Q: The target is small ribosomal subunit protein bS16 from the Microgenomates group.

Target sequence: MVKIRLSRIGAKNKISYRIVASETRSKLNGKNLAVLGFYDPKTKPETIKIERALLDAWCKKGAQLTPAVKKLITQNEKAS

Starting nanobody, numbered sequentially like the target: EVQLVESGGGLVQAGGSLRLSCVASGITVSDNILAWYRQPPGNERDWVATIVNEYILYADSVKGRFTVSRDNAKNTLYLQMNSLEPEDTATYYCWDQNNLIWGQGTLVTVSS

This is the structural model for those sequences.
Amino acid sequence: MVKIRLSRIGAKNKISYRIVASETRSKLNGKNLAVLGFYDPKTKPETIKIERALLDAWCKKGAQLTPAVKKLITQNEKAS
Amino acid sequence: EVQLVESGGGLVQAGGSLRLSCVASGITVSDNILAWYRQPPGNERDWVATIVNEYILYADSVKGRFTVSRDNAKNTLYLQMNSLEPEDTATYYCWDQNNLIWGQGTLVTVSS
Repeated sequence: MVKIRLSRIGAKNKISYRIVASETRSKLNGKNLAVLGFYDPKTKPETIKIERALLDAWCKKGAQLTPAVKKLITQNEKAS
Repeated sequence: EVQLVESGGGLVQAGGSLRLSCVASGITVSDNILAWYRQPPGNERDWVATIVNEYILYADSVKGRFTVSRDNAKNTLYLQMNSLEPEDTATYYCWDQNNLIWGQGTLVTVSS
């Protein structure tokens, strides 16, 4: 199963996120299937960058959005 | 050192075809997460296609017209572009997500 989820990056106190496609039970070998975007909650306003065409293509393949990613998509659509 | 070198771009009339090549060194094309992107003149870079493991994904604007493939013997990623339209005019880039490396790009111009 492929999920679209946030992947934490950065050091303590400076955390940001990649938005990634990953398989839950596949051997990732330390790798995601795709990086779909970036989320930095530390900026004003928050930075949300999403490669929407790529995200949509993964969803058409059956990828499921985590609740956190669903919220970011909604926020990004309102801000755009 | 990881390098990606695109080639095969050029001028083609609408309805025509081109095959782009991305020759890789320092990686194995079957092991990495690879993609094609394009940047139309004066616009942002747009995702075209991704190949990873058994998954091959296409942007809606190119689905059915473009095909990604790999040649492991030549360590090369291909983009076969058919039924080209003027809107396909762009610099096409090969992207290796594992190493965060772009190729230099190859220009495709589609005339009406």

A: Every effect described here rests on computed structures and outcomes, not on measurements.

Q: What happens when the binder takes Y55K and N98T together?

A: Binder Y55, in CDR2, packs against target V2, L33 and W58 and hydrogen-bonds to E23, while N98 in CDR3 has no stable contact. The pair is predicted to be strongly deleterious, so the starting design remains the incumbent. The mutant has no reliable binding pose. Losing the aromatic ring is the likelier cause, though the edits are not separated.

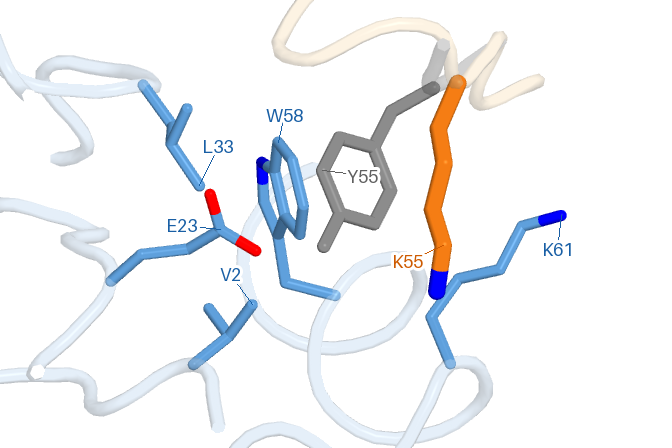
Y55K is overlaid on the incumbent's pose near target V2, E23, L33 and W58, with the old side chain gray, the new one orange and target residues blue. These views use one predicted model apiece and draw its polar contacts as dashes; only those that persist from model to model count as bonds in the text.

Q: What about T50L with I56T?

A: Both sit in CDR2, where T50 grazes target L54 and I56 grazes target K61. This combination is predicted to be beneficial, and both edits enter the incumbent. L50 now packs against target L54, and the backbone of T56 hydrogen-bonds to target K61. Leucine plausibly fills a hydrophobic gap that threonine leaves open, but either edit could supply the gain.

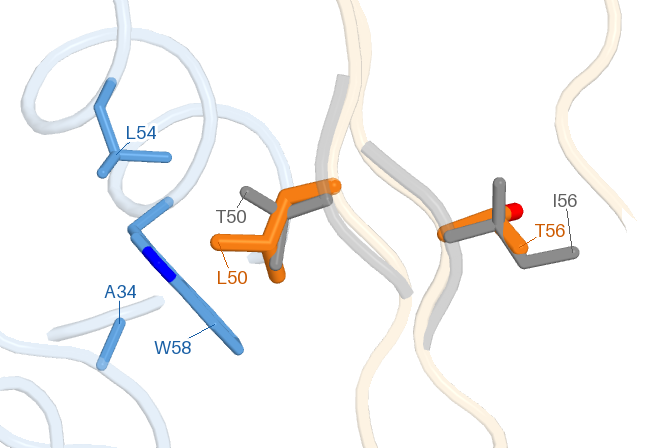
T50L and I56T are shown with target A34, L54 and W58.

Q: How does Y55Q fare?

A: The incumbent's tyrosine lies against target V2, E23, L33 and W58, with its hydrogen bond to E23. Glutamine is predicted to be plainly deleterious and is dropped. It keeps only the packing on target W58. An amide can form hydrogen bonds, but it apparently lacks the reach and broad face that let tyrosine span this patch.

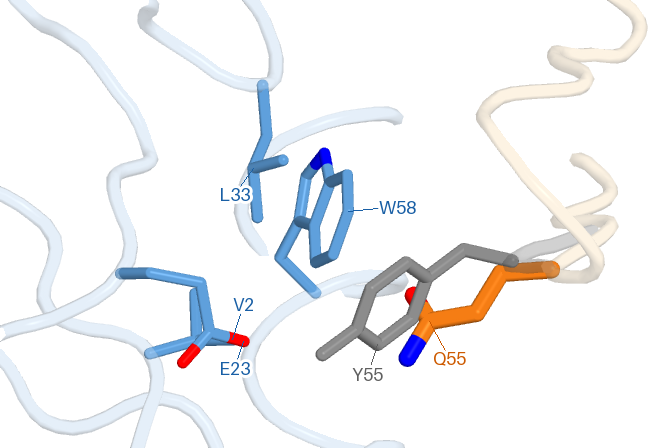
Y55Q is shown among target V2, E23, L33 and W58.

Q: And L57S combined with Q97Y?

A: Binder L57, in CDR2, rests on target A57, W58 and K61. Q97, in CDR3, packs on target A34 and V35 and hydrogen-bonds to the V35 backbone. A strongly deleterious effect is predicted, and neither edit stays. No dependable pose emerges. Serine offers little nonpolar surface to the target helix, and tyrosine may fit poorly against the strand, so either could be responsible.

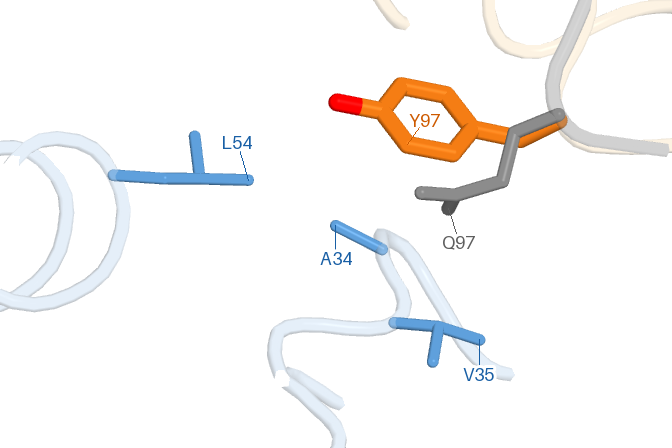
Q97Y is overlaid on the incumbent's pose beside target A34, V35 and L54.

Q: Suppose Y55Q is paired with L57R?

A: These binder positions flank target W58, with Y55 also reaching V2, E23 and L33, and L57 reaching A57 and K61. The mutant is predicted to be strongly deleterious and is set aside. Its placement is uncertain, whereas Y55Q alone retains a pose. Arginine therefore seems to add harm, perhaps by bringing positive charge near target K60 and K61.

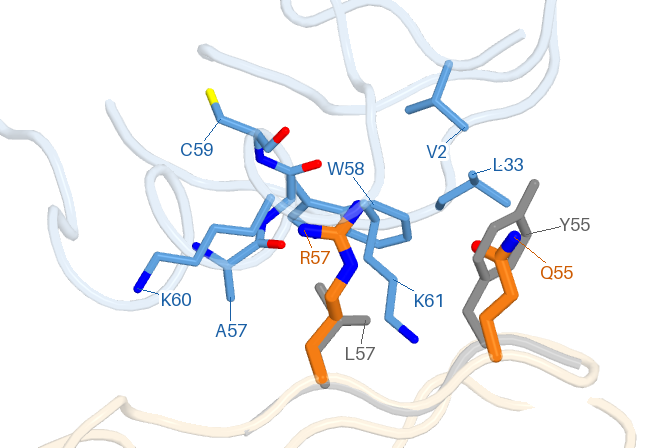
L57R and Y55Q are overlaid on the incumbent's pose near target L33, A57, W58, K60 and K61.

Q: What does V52W do?

A: Binder V52, in CDR2, nestles against target L33 and W58. Tryptophan here is predicted to be highly deleterious, so valine stays. The mutant cannot be placed on the target with confidence. The large indole probably exceeds the space available.

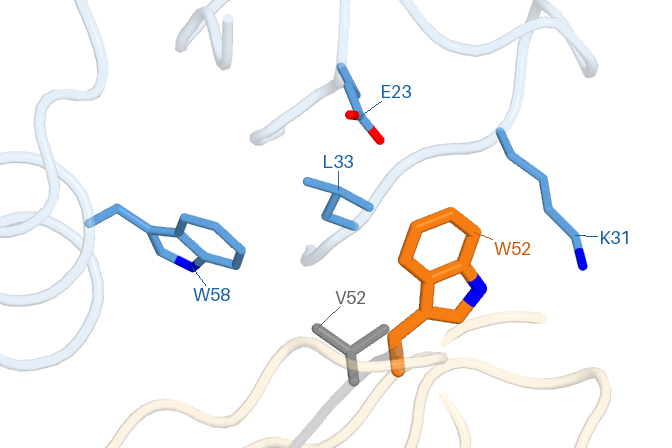
V52W is shown with target E23, K31, L33 and W58.

Q: How about I33S together with L57F?

A: Binder I33, in CDR1, packs on target L33 and A34, and binder L57 on target A57, W58 and K61. Together the edits are predicted to be strongly deleterious, leaving the incumbent unchanged. S33 trades its packing for a hydrogen bond to the target L33 backbone, while F57 keeps leucine's partners.

Elsewhere, binder L50 gains target W58, and binder N98 reaches target K31 and the N32 backbone. However, framework Y37 loses its packing and hydrogen bond with target E51, and binder Y55 leaves target V2. This suggests a shifted binder, possibly pushed by the phenyl ring, though neither edit is isolated.

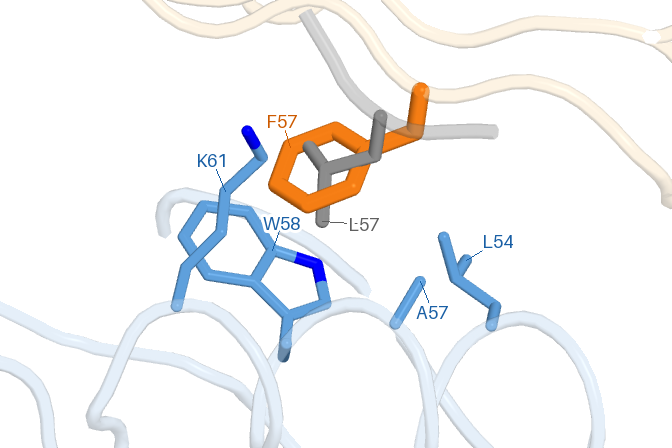
L57F is shown against target L54, A57, W58 and K61.

Q: What comes of I33V with Q97I?

A: Both binder residues meet the same target strand, I33 at L33 and A34, and Q97 at A34 and V35. The prediction is strongly deleterious, and both edits are discarded. There is no trustworthy pose. Isoleucine cannot reproduce glutamine's hydrogen bond to the target V35 backbone, a plausible cost, but the valine may contribute too.

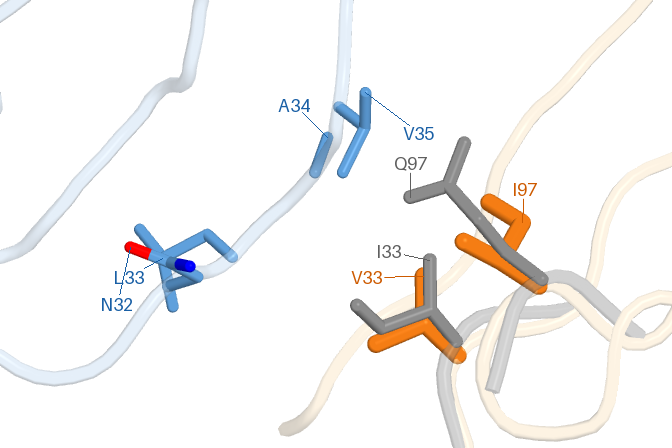
Q97I and I33V are overlaid on the incumbent's pose along target N32, L33, A34 and V35.

Q: And V52T alongside L57V?

A: Binder V52 contacts target L33 and W58, and binder L57 contacts target A57, W58 and K61. This pair is predicted to be severely deleterious and is not kept. T52 only brushes target L33 and loses W58, V57 loses target A57, and binder Y55 stops packing on target E23. Threonine resembles valine in shape, so its hydroxyl may be unwelcome in this nonpolar spot, although the shorter residue at 57 could also matter.

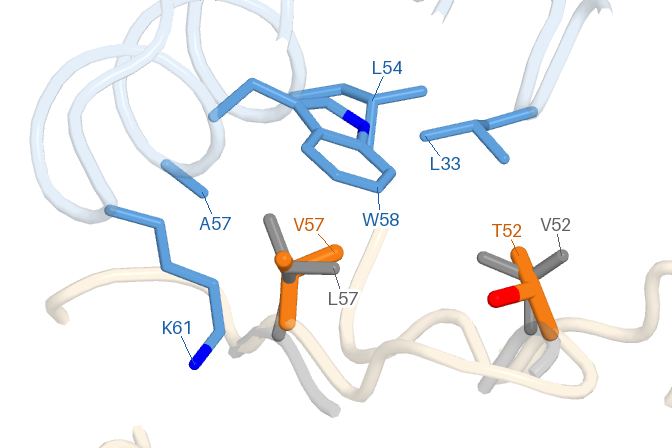
L57V and V52T are shown with target L33, L54, A57, W58 and K61.

Q: What if L57V comes with N53Q?

A: Binder N53, in CDR2, only skims target L33, while L57 has its usual partners, target A57, W58 and K61. The mutant is predicted to be beneficial and becomes the incumbent with both edits. Q53 still skims target L33 and V57 keeps all of leucine's partners, so the contacts do not explain the gain. Valine is evidently acceptable at 57, which points toward V52T as the problem in the previous mutant.

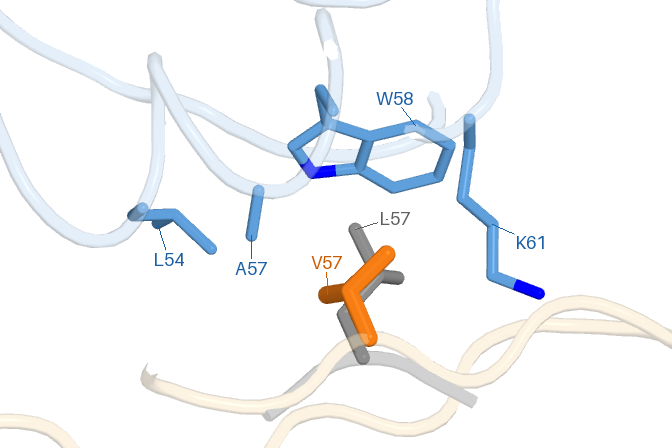
L57V is shown beside target L54, A57, W58 and K61.

Q: How do V52I and Y55L perform together?

A: Binder V52 and Y55 share target L33 and W58, and Y55 also engages V2 and E23. The edits are predicted to be strongly deleterious, and the incumbent stands. No convincing pose is found. Hydrophobicity alone seems insufficient: leucine cannot hydrogen-bond to target E23, and isoleucine may crowd position 52.

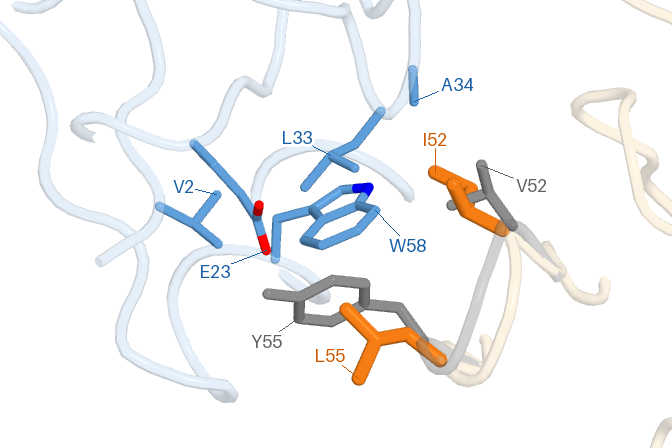
Y55L and V52I are overlaid on the incumbent's pose near target V2, E23, L33 and W58.

Q: What is the effect of Q53D?

A: Binder Q53 makes only glancing contact with target L33. Aspartate is predicted to be strongly deleterious, so glutamine remains. D53 does form a salt bridge with target K31, and the contacts leave the loss unexplained. One possibility is that more negative charge is costly beside binder E54, which already lies close to target E23.

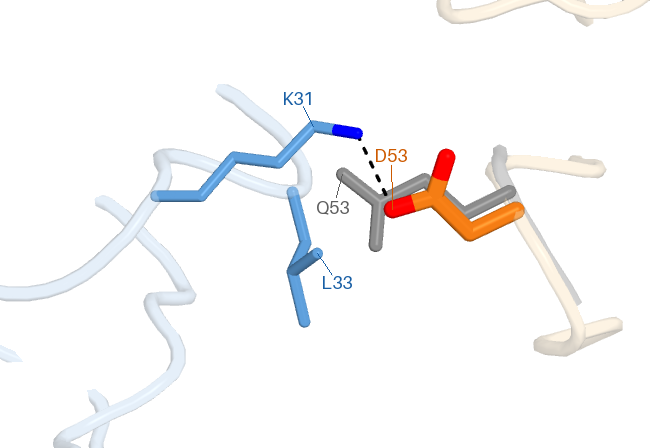
Q53D is shown near target K31 and L33.

Q: And I33F?

A: Binder I33 lies against target L33 and A34. The prediction for phenylalanine is highly deleterious, and the edit is left behind. The mutant has no well-defined pose, probably because a rigid ring is too bulky this close to the target strand.

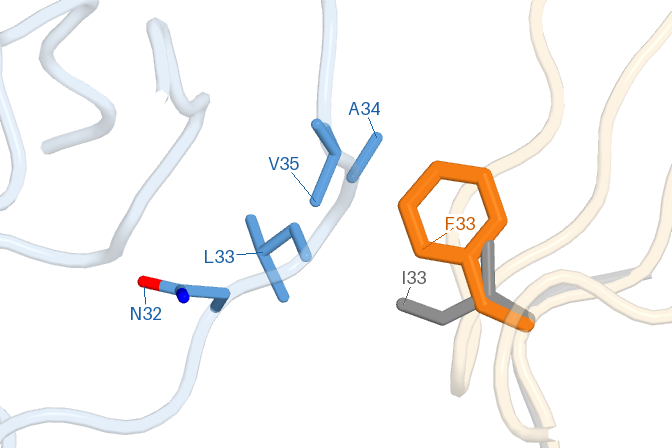
I33F is overlaid on the incumbent's pose beside target N32, L33, A34 and V35.

Q: What about I33T?

A: This replaces the same isoleucine, with its packing on target L33 and A34. Threonine is predicted to be beneficial and joins the incumbent. It hydrogen-bonds to the target L33 backbone while still packing on A34. Binder Q53 now packs on target L33, and binder Q97 is seated against target A34.

The hydroxyl likely satisfies an exposed backbone group while the methyl preserves nonpolar contact. Serine makes that hydrogen bond without the packing, but its pairing with L57F prevents a clean comparison.

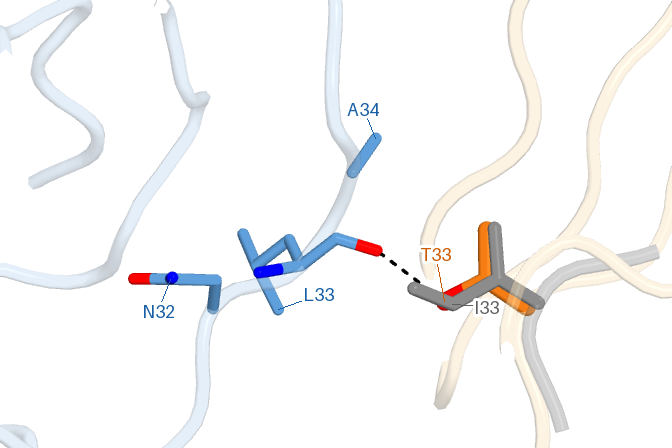
I33T is shown with target N32, L33 and A34.

Q: What follows from Y55A plus Q97P?

A: Binder Y55 covers target V2, E23, L33 and W58, and binder Q97 contacts target A34 and V35. The pair is predicted to be strongly deleterious and is not adopted. No credible pose remains. Both side-chain hydrogen bonds, to target E23 and the V35 backbone, become impossible, and proline may also distort CDR3.

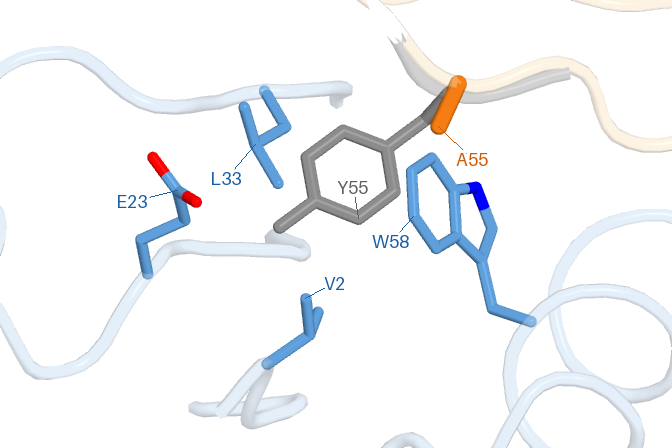
Y55A is overlaid on the incumbent's pose among target V2, E23, L33 and W58.

Q: How does D31F with Y58T turn out?

A: Binder D31, in CDR1, hydrogen-bonds through its backbone to target K31, and binder Y58, in CDR2, grazes target A57. The combination is predicted to be roughly neutral, so the incumbent is retained. F31 has no lasting contact, T58 still grazes target A57, and binder Q53 loses its packing on target L33. These contacts appear peripheral, unless the two edits offset each other.

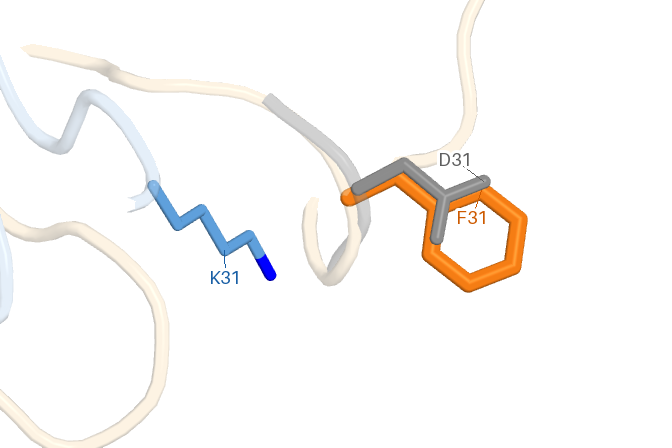
D31F is shown near target K31.

Q: What does V52M do?

A: The binder's valine again starts against target L33 and W58. Methionine is predicted to be strongly deleterious and is not carried forward. The mutant lacks a reliable pose. Even a flexible nonpolar chain seems a poor fit where the compact, branched valine sits.

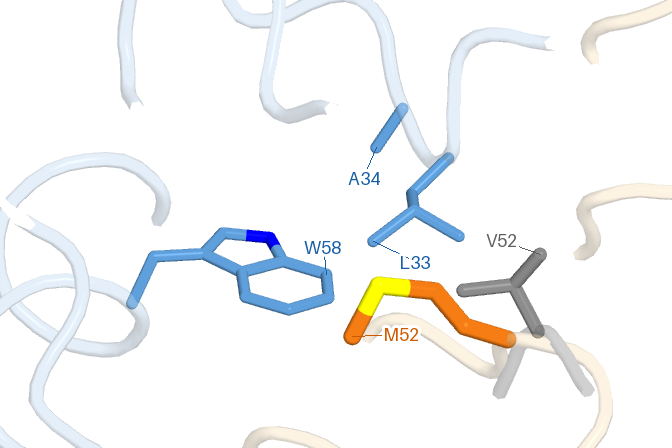
V52M is shown with target L33, A34 and W58.

Q: Which design is best overall, and what does this target want from a binder?

A: The best carries I33T, T50L, N53Q, I56T and L57V. It is predicted to be far better than the start, with a confidently modelled interface.

Final sequence: EVQLVESGGGLVQAGGSLRLSCVASGITVSDNTLAWYRQPPGNERDWVALIVQEYTVYADSVKGRFTVSRDNAKNTLYLQMNSLEPEDTATYYCWDQNNLIWGQGTLVTVSS

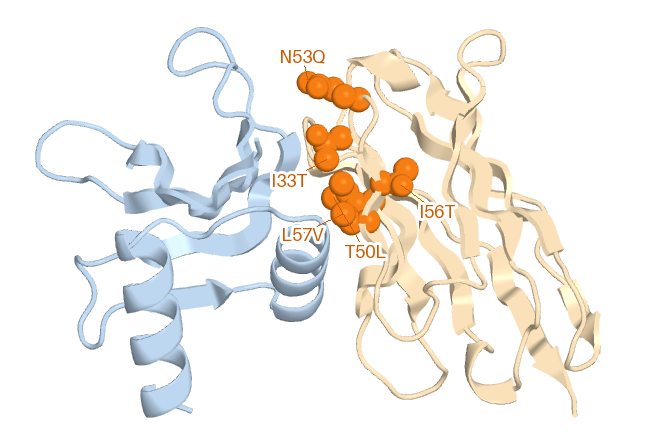
The whole final complex is shown with the target pale blue, the binder pale orange and the side chains that differ from the start as orange spheres.

A: The predictions favor close-fitting cover of the hydrophobic patch around target L33, L54 and W58. On the binder, that means valine at 52, tyrosine at 55 with its hydrogen bond to target E23, and modest aliphatic residues such as L50 and V57. Along the target strand, they favor side chains that both pack and hydrogen-bond to backbone: binder T33 at target L33 and A34, and binder Q97 at target A34 and V35. The evidence for positions 50, 57 and 97 comes only from paired edits.

Binder framework residues complete the modelled interface, though none is varied: Y37 meets target E51, W47 rests on target A53, L54 and A57, and D60 forms a salt bridge with target K60.

The predictions disfavor larger side chains at binder 52, an aromatic ring at 33, replacing Y55, and aspartate at 53 despite its salt bridge. Less certainly, they argue against a hydroxyl at 52, serine, arginine or phenylalanine at 57, and giving up the amide at 97.